Researcher: The target is a MarR-family DNA-binding transcriptional regulator from Corynebacterium.

Target sequence: MLLKRVRGARITRQLDLTFNESLVLSTIRDNPGITSGDIAEHLQSDKSTISRQLATLHTRGYVDKRKRDGNHRINDLALTSAGARALEQADDTWIRLTEAQLEGWTQREKDDFLALLRKFNAPR

Starting minibinder: MSEERKLQNALRKAVNVASNPKASKETVRKAIDDAIDAYEEAIKSDPDSGKYIGVAIIIAYLRILLRS

Predicted complex (target, then binder):
Amino acid sequence: MLLKRVRGARITRQLDLTFNESLVLSTIRDNPGITSGDIAEHLQSDKSTISRQLATLHTRGYVDKRKRDGNHRINDLALTSAGARALEQADDTWIRLTEAQLEGWTQREKDDFLALLRKFNAPR
Amino acid sequence: MSEERKLQNALRKAVNVASNPKASKETVRKAIDDAIDAYEEAIKSDPDSGKYIGVAIIIAYLRILLRS
Repeated sequence: MLLKRVRGARITRQLDLTFNESLVLSTIRDNPGITSGDIAEHLQSDKSTISRQLATLHTRGYVDKRKRDGNHRINDLALTSAGARALEQADDTWIRLTEAQLEGWTQREKDDFLALLRKFNAPR
Repeated sequence: MSEERKLQNALRKAVNVASNPKASKETVRKAIDDAIDAYEEAIKSDPDSGKYIGVAIIIAYLRILLRS
């Protein structure tokens, strides 16, 4: 199934991050002070799945956990410099791999195809 | 937040939602439509966002697979 290919390890085996991991990192980057529980709610994702992904990202050195003054039980998440670089590299790799599907296409053909897909997808 | 960052987030969300077996068809369609709208807005203000054309095409194609 195409969705499994886009999400699956085989399509992303050249990436340091999975698509889901990159979404977690970008959420932390864009929402300073976000907690793991908030990430699960924000992404409408399973709390246990998010917790496992955060543990992996922390072990790999991409995410730091912080405690707020006066409430050491709240874990604020932040990207490390390595996490920020990994996210940028994942975006560059994603762009390159998806562009490879269009090797030999002109820019006009790519633009026209998107426009035609949008037209096909539009409500009648 | 920059237009490119908005686009990156919308594209990632569209793939994540489309890959979620618990997401409704309407939720997936909205996420995809939002991502493509974000792409079109981004290229108006920053032509370099055109580098995301391949991503946008794949996501628009996924929308077809979700038609009932």

Modeller: The structures, and every effect on binding we discuss, come from computation rather than experiment.

Researcher: The first mutant swaps binder residues D to A at position 37, I to Y at 53 and A to G at 56. On the target, D37 forms a salt bridge with R118, I53 rests against K110 and L114, and A56 meets L114.

Modeller: It is predicted to bind far worse, so the starting sequence remains our working design. No reliable pose emerges. A lost charge pair, a crowding ring or a helix loosened by glycine could each contribute.

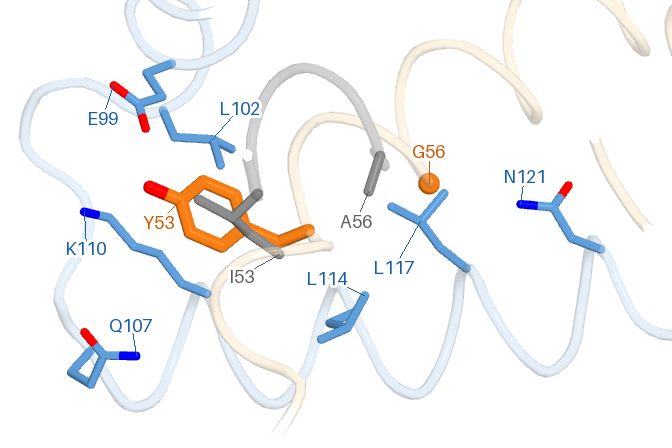
I53Y and A56G near target K110, L114 and L117, with old side chains gray, new ones orange and target residues blue. Here and below, any dashes link polar atoms that lie close in one sampled model; the text follows the consensus of the predictions, so the two can differ.

Researcher: What about R to Q at position 5, N to S at 9 and R to Y at 12 in helix 1? R5 pairs with target D30, which also hydrogen-bonds to N9. R12 reaches target S22, L23, S26 and D91. Both arginines lie near the target's R29.

Modeller: Predicted affinity rises, and this becomes the working design. The pose shifts: Q5 leans on target R29, S9 hydrogen-bonds to R29 and D30, and Y12 contacts F19, S22, S26 and W94 while bonding to D91. Less repulsion and more aromatic packing may both help.

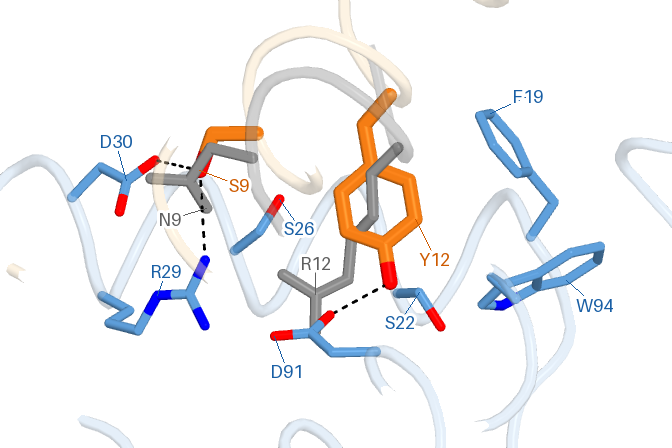
R12Y and N9S with target F19, R29, D30, D91 and W94.

Researcher: Next come A to S at position 18, Y to H at 39, I to V at 43 and I to L at 58. A18 grazes target L3, Y39 and I43 flank R118, Y39 also bonds to N121, and I58 touches L97.

Modeller: That mutant underperforms badly in silico and has no dependable pose. With swaps in every helix, the binder's own packing might suffer, but the cause is unclear.

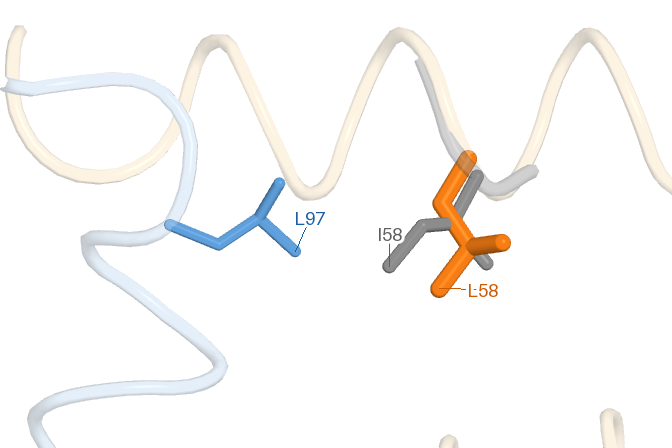
I58L beside target L97, overlaid on the earlier design's pose.

Researcher: And S to N at position 19 with R to K at 63? S19 touches target L3 and hydrogen-bonds to R7; R63 contacts N121 and bonds to the backbone of F120 and N121.

Modeller: The pair is expected to hurt greatly. K63 keeps those backbone bonds, whereas N19 only brushes target R7. That suggests position 19 is the problem, though it isn't tested alone.

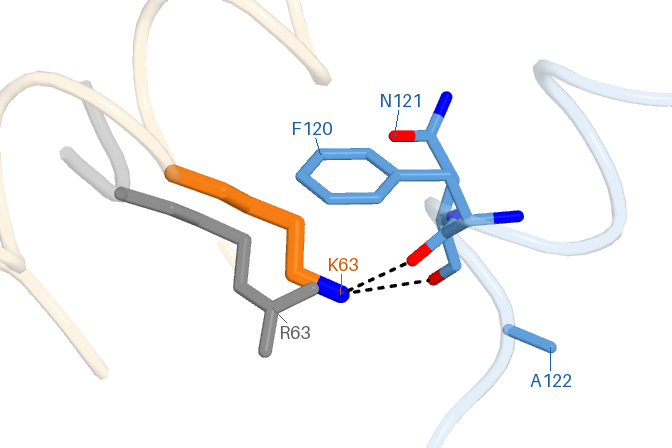
R63K with target F120, N121 and A122.

Researcher: What does Q to M at position 8 do by itself? The glutamine lies against target D91.

Modeller: It is predicted to improve binding, and we carry it forward. M8 still meets target D91 and adds W94 and I95. A flexible, nonpolar side chain probably suits that hydrophobic patch better than an amide.

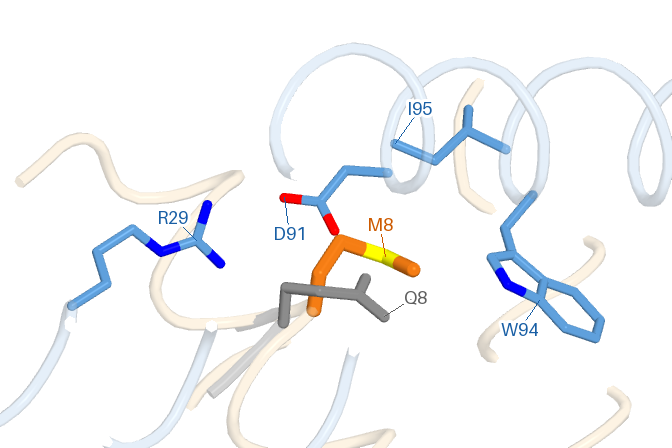
Q8M with target D91, W94 and I95.

Researcher: Take N to H at position 16, R to Q at 29, G to D at 50 and Y to R at 61. N16 touches target L23 and bonds to L43's backbone. The binder's R29 has no stable partner, G50 skims target E99 and L114, and Y61 meets L3.

Modeller: This outperforms the working design in silico and replaces it. H16 keeps the asparagine's contacts, adds packing on target F19 and L43, and bonds to S45. D50 bonds to target Q107 and touches K110, while Q29 and R61 make no lasting contact. Histidine plausibly suits a partly greasy, partly polar site, but the credit can't be divided.

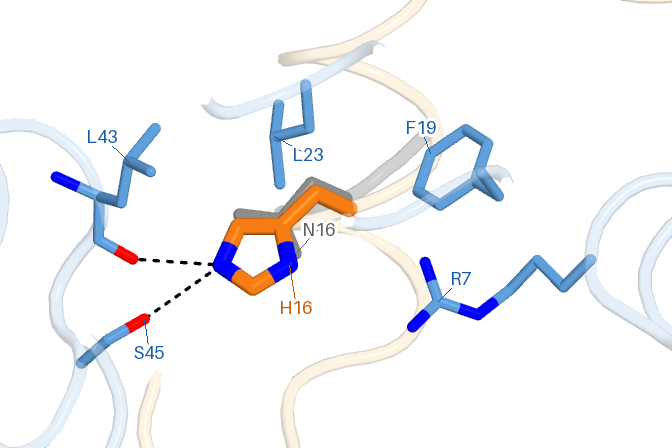
N16H with target F19, L23, L43 and S45.

Researcher: Now K to D at position 13, K to E at 51, I to P at 53 and I to Q at 64. K13 touches target H42, K51 touches I95, I53 nestles among L102, K110, F113 and L114, and I64 meets F120.

Modeller: Predicted affinity falls steeply, and the complex can't be placed with confidence. Proline may distort helix 3, while the other swaps reverse charges or make a hydrophobic contact polar.

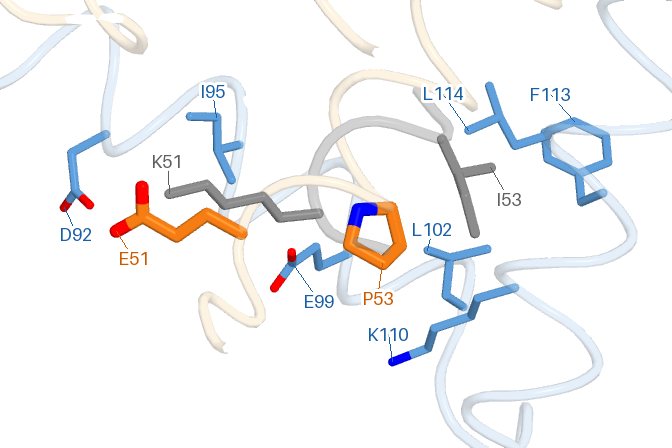
I53P and K51E near target I95, L102, F113 and L114.

Researcher: How about S to D at position 9, S to G at 49 and A to G at 56? S9 bonds to target R29 and D30, S49 grazes L114, and A56 touches L117 and bonds through its backbone to N121.

Modeller: These are predicted to impair binding severely. D9 gains a salt bridge to target R29 but sits near the equally negative D30. G49 still grazes L114, and G56 loses the L117 contact. Repulsion and a floppier helix 3 are both plausible causes.

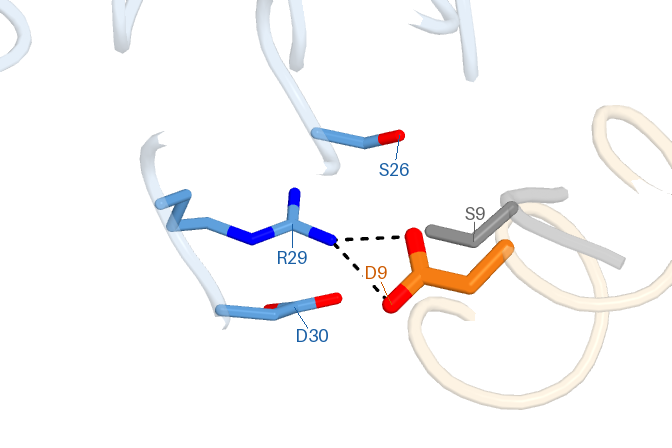
S9D with target S26, R29 and D30.

Researcher: Suppose we swap Q to L at position 5 and R to F at 61. Q5 rests on target R29 and bonds to it through the backbone; R61 has no regular partner.

Modeller: The mutant is expected to bind much worse, with no trustworthy pose. Both swaps replace polar side chains with greasy ones, but the contacts don't explain the loss.

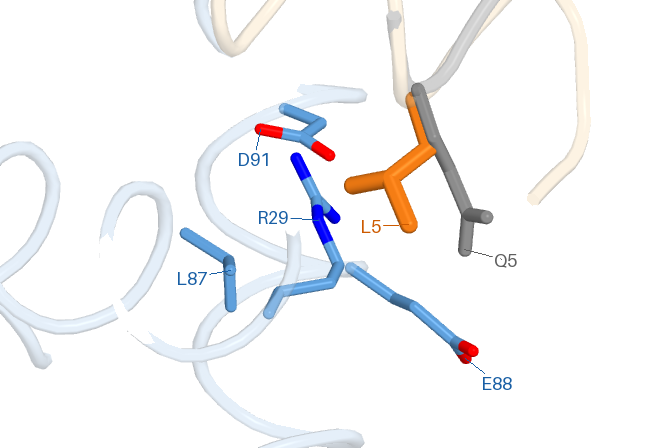
Q5L near target R29, L87 and D91, superimposed on the earlier design's pose.

Researcher: What of S to A at position 9, Y to F at 52 and I to L at 53? S9 bonds to target R29 and D30, Y52 touches I95, and I53 contacts L102, K110, F113 and L114.

Modeller: It underperforms in silico. F52 and L53 keep the same partners, but A9 has no hydroxyl to bond with target R29 and D30. That is the likeliest cost, although some contacts elsewhere also disappear.

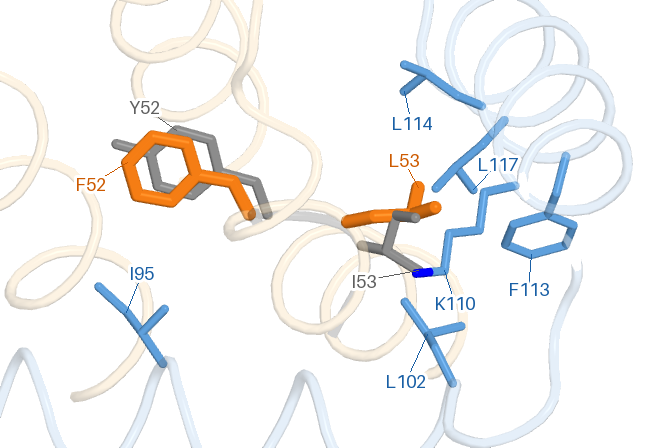
I53L and Y52F with target I95, L102, F113 and L114.

Researcher: Then I to T at position 36, E to D at 40 and L to V at 65? I36 skims target N121, E40 pairs with R118, and L65 has no steady contact.

Modeller: Predicted affinity is about unchanged, so we keep the working design. T36 settles against target N121, V65 brushes L3, and D40 preserves the salt bridge. The shorter acid seems sufficient.

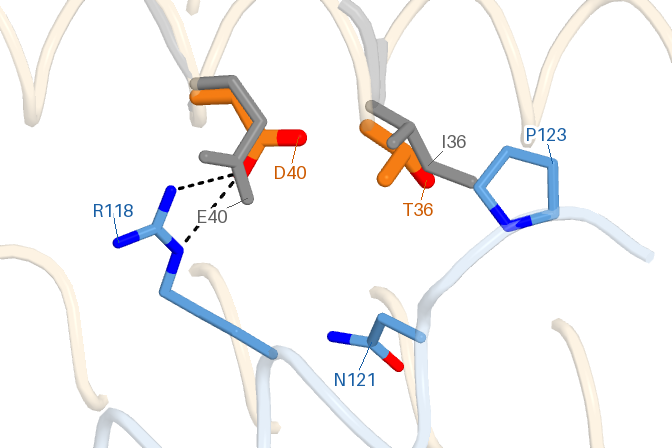
I36T and E40D with target R118 and N121.

Researcher: Consider Q to N at position 5, Y to F at 39 and R to E at 63. Q5 contacts target R29, Y39 lies on R118, and R63 bonds to the backbone of F120, N121 and A122.

Modeller: It performs about equally in silico and isn't adopted. N5 behaves like the glutamine, F39 moves to target L114, and E63 touches F120 without the backbone bonds. Those bonds may therefore contribute little.

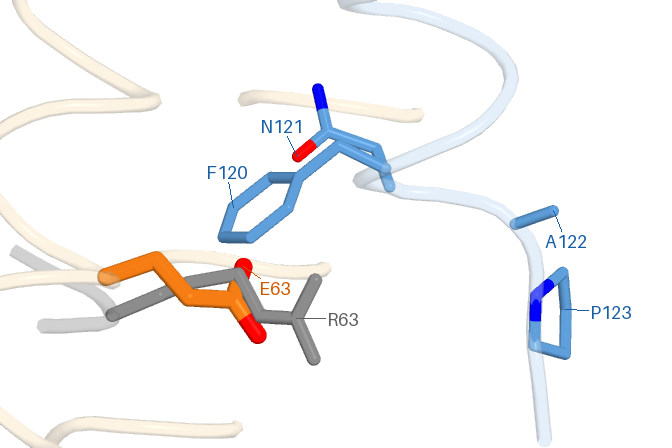
R63E with target F120, N121 and A122.

Researcher: What happens with E to Q at position 4, Y to A at 12 and E to Y at 40? E4 touches target I95, and E40 pairs with R118. Y12 spans F19, S22, L23, S26 and W94 and bonds to D91.

Modeller: Predicted affinity falls sharply. Q4 gains a bond to target D92, but A12 retains only F19, and Y40 gives up the salt bridge. Emptying the ring's broad site probably matters, and the lost charge may too.

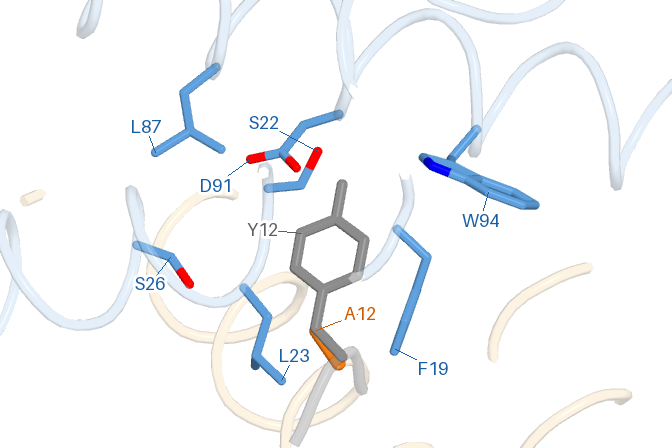
Y12A with target F19, S22, L23, S26, D91 and W94.

Researcher: And V to T at position 15 with E to D at 40? V15 touches target F19, and E40 pairs with R118.

Modeller: They are expected to make little difference, and the working design stays. Both contacts survive, presumably because threonine resembles valine in shape and aspartate keeps the charge.

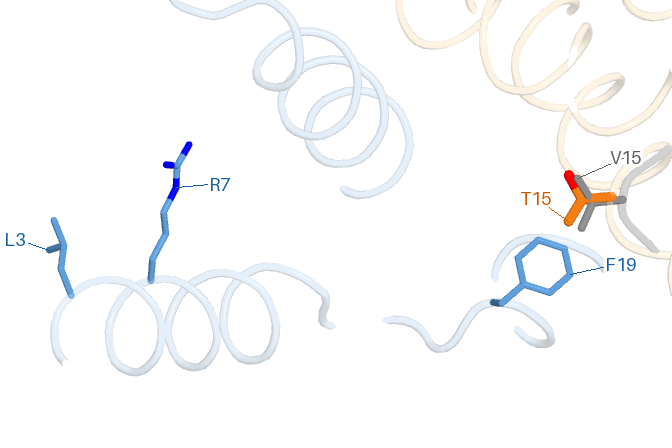
V15T near target L3, R7 and F19.

Researcher: Next are Y to F at position 12, H to N at 16 and I to V at 53. Y12 bonds to target D91 and reaches W94, H16 contacts F19, L23, L43 and S45, and I53 sits among L102, K110, F113 and L114.

Modeller: This mutant is predicted to bind far worse. F12 loses target D91, S26 and W94, N16 keeps only L23 and the L43 backbone bond, and V53 loses K110. Each swap looks conservative, but the losses probably add up.

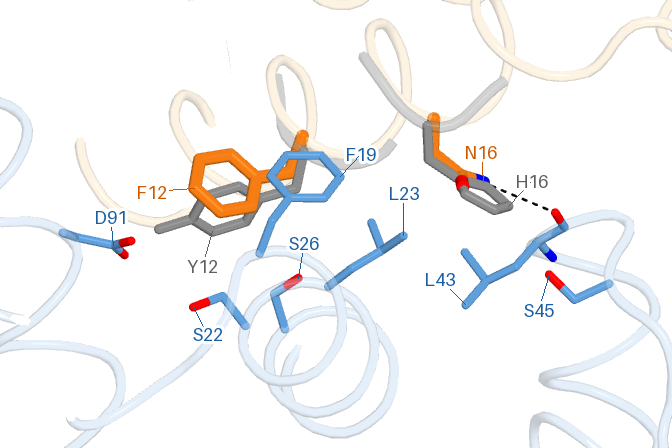
Y12F and H16N with target F19, L23, L43, S45 and D91.

Researcher: How do K to R at position 6 and V to L at 55 fare? Neither residue currently holds a steady target contact.

Modeller: Together they are expected to help, giving a new working design. R6 stays clear of the target, while L55 reaches its T98, so the longer side chain may fill a gap. The binder's N20 and T27 also gain bonds to target L43 and Q44, respectively.

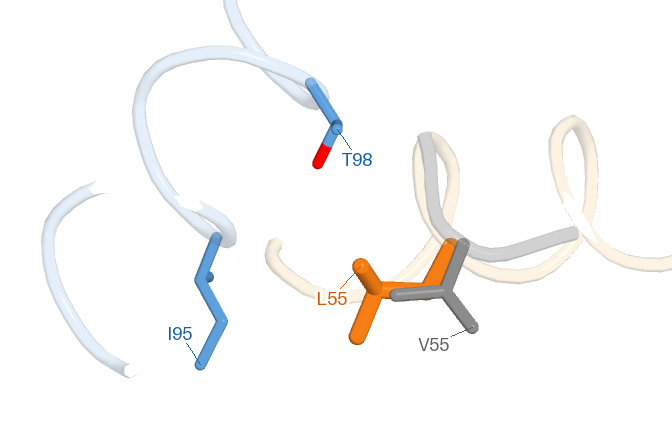
V55L with target I95 and T98.

Researcher: What about S to Q at position 9, T to S at 27, I to Y at 57 and A to Y at 60? S9 bonds to target R29 and D30, and T27 to Q44. I57 touches F113 and L117, and A60 meets F120 and N121.

Modeller: They are predicted to impair binding heavily. Q9 loses the serine's bonds, though S27 keeps its own. Y57 retains its partners, while Y60 trades target F120 for L117. The added rings may crowd helix 3 against the target.

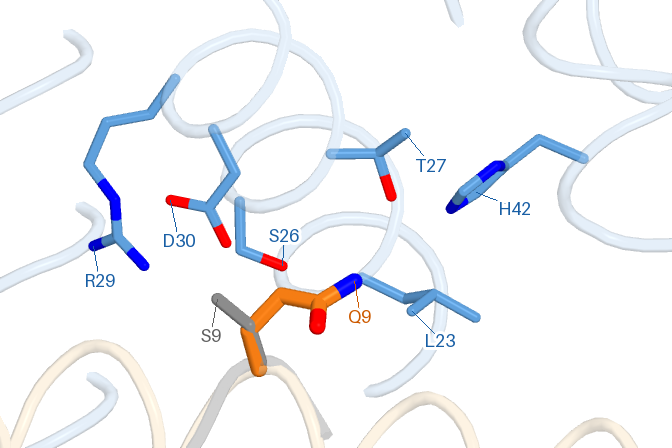
S9Q with target S26, R29 and D30.

Researcher: And R to K at position 63 alone? The arginine touches target N121 and bonds to the backbone of F120 and N121.

Modeller: Predicted affinity holds level, so arginine stays. K63 keeps those contacts and adds target A122's backbone. This strengthens the suspicion that S to N at position 19 caused the earlier loss, though the surrounding design differs.

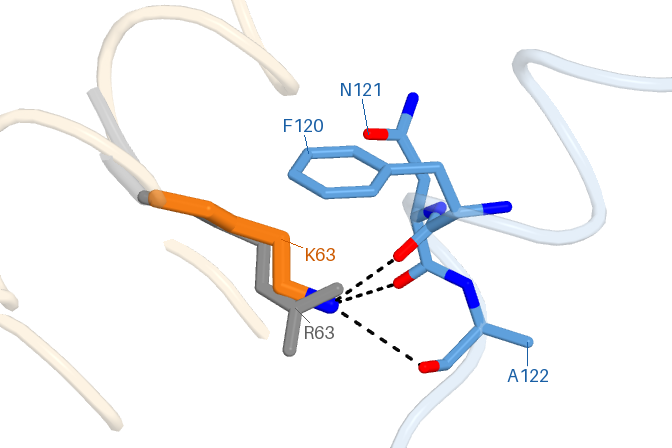
R63K beside target F120, N121 and A122.

Researcher: Take K to L at position 13 and Y to L at 39. K13 hydrogen-bonds to target H42, and Y39 rests on R118.

Modeller: The mutant is predicted to bind about as well and isn't kept. L13 only skims target L23, H42 and L43, and L39 has no lasting partner, so the old contacts appear dispensable.

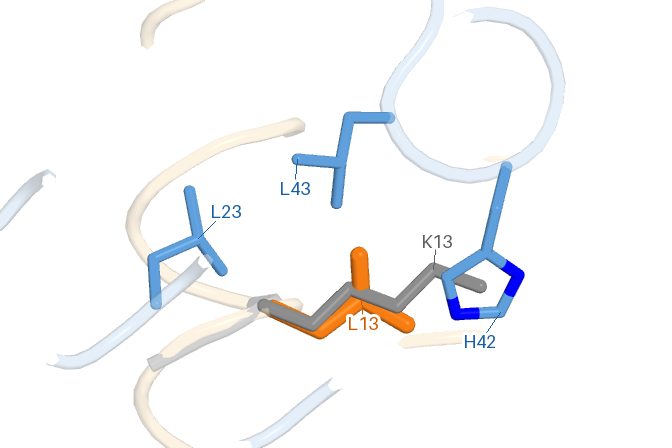
K13L with target L23, H42 and L43.

Researcher: Which design comes out best overall?

Modeller: The working design that gained R6 and L55. It also carries Q5, M8, S9, Y12, H16, Q29, D50 and R61. It is predicted to bind far better than the start, with a confidently modelled interface.

Final sequence: MSEEQRLMSALYKAVHVASNPKASKETVQKAIDDAIDAYEEAIKSDPDSDKYIGLAIIIARLRILLRS

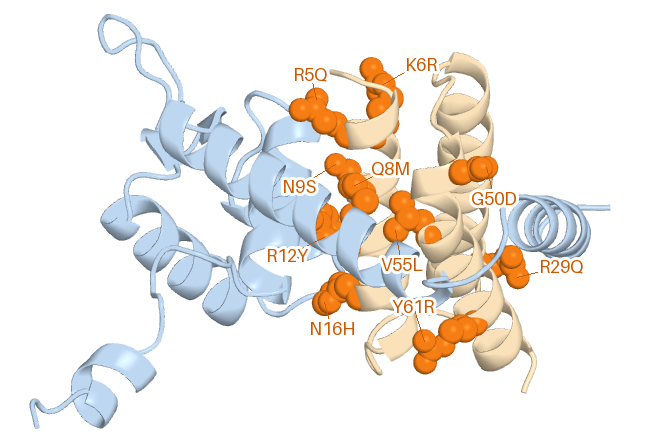
The whole final complex, with the target pale blue, the binder pale orange and side chains that differ from the start as orange spheres.

Researcher: So what does this target want from a binder?

Modeller: The predictions favor an interface carried by helices 1 and 3. On helix 1, they favor methionine at position 8 against target W94 and I95, the only gain traced to a single swap. They also favor rings that both pack and hydrogen-bond: tyrosine at 12 between target F19, W94 and D91, and histidine at 16 by L23, L43 and S45. Near the target's oppositely charged R29 and D30, neutral polar residues fare best, with an amide at 5 and serine at 9.

On helix 3, they favor isoleucine at 53 and 57, leucine at 55 and alanine at 56 and 60, facing the target's surface from T98 to F120. On helix 2, either acid at 40 can pair with target R118. Binder positions 13, 39 and 63 tolerate some variation.

The predictions argue against glycine, proline or extra bulky rings on helix 3's contact face, trimming the rings at 12 and 16, and replacing serine at 9 or 19. Those warnings come from combined swaps, so each is an inference.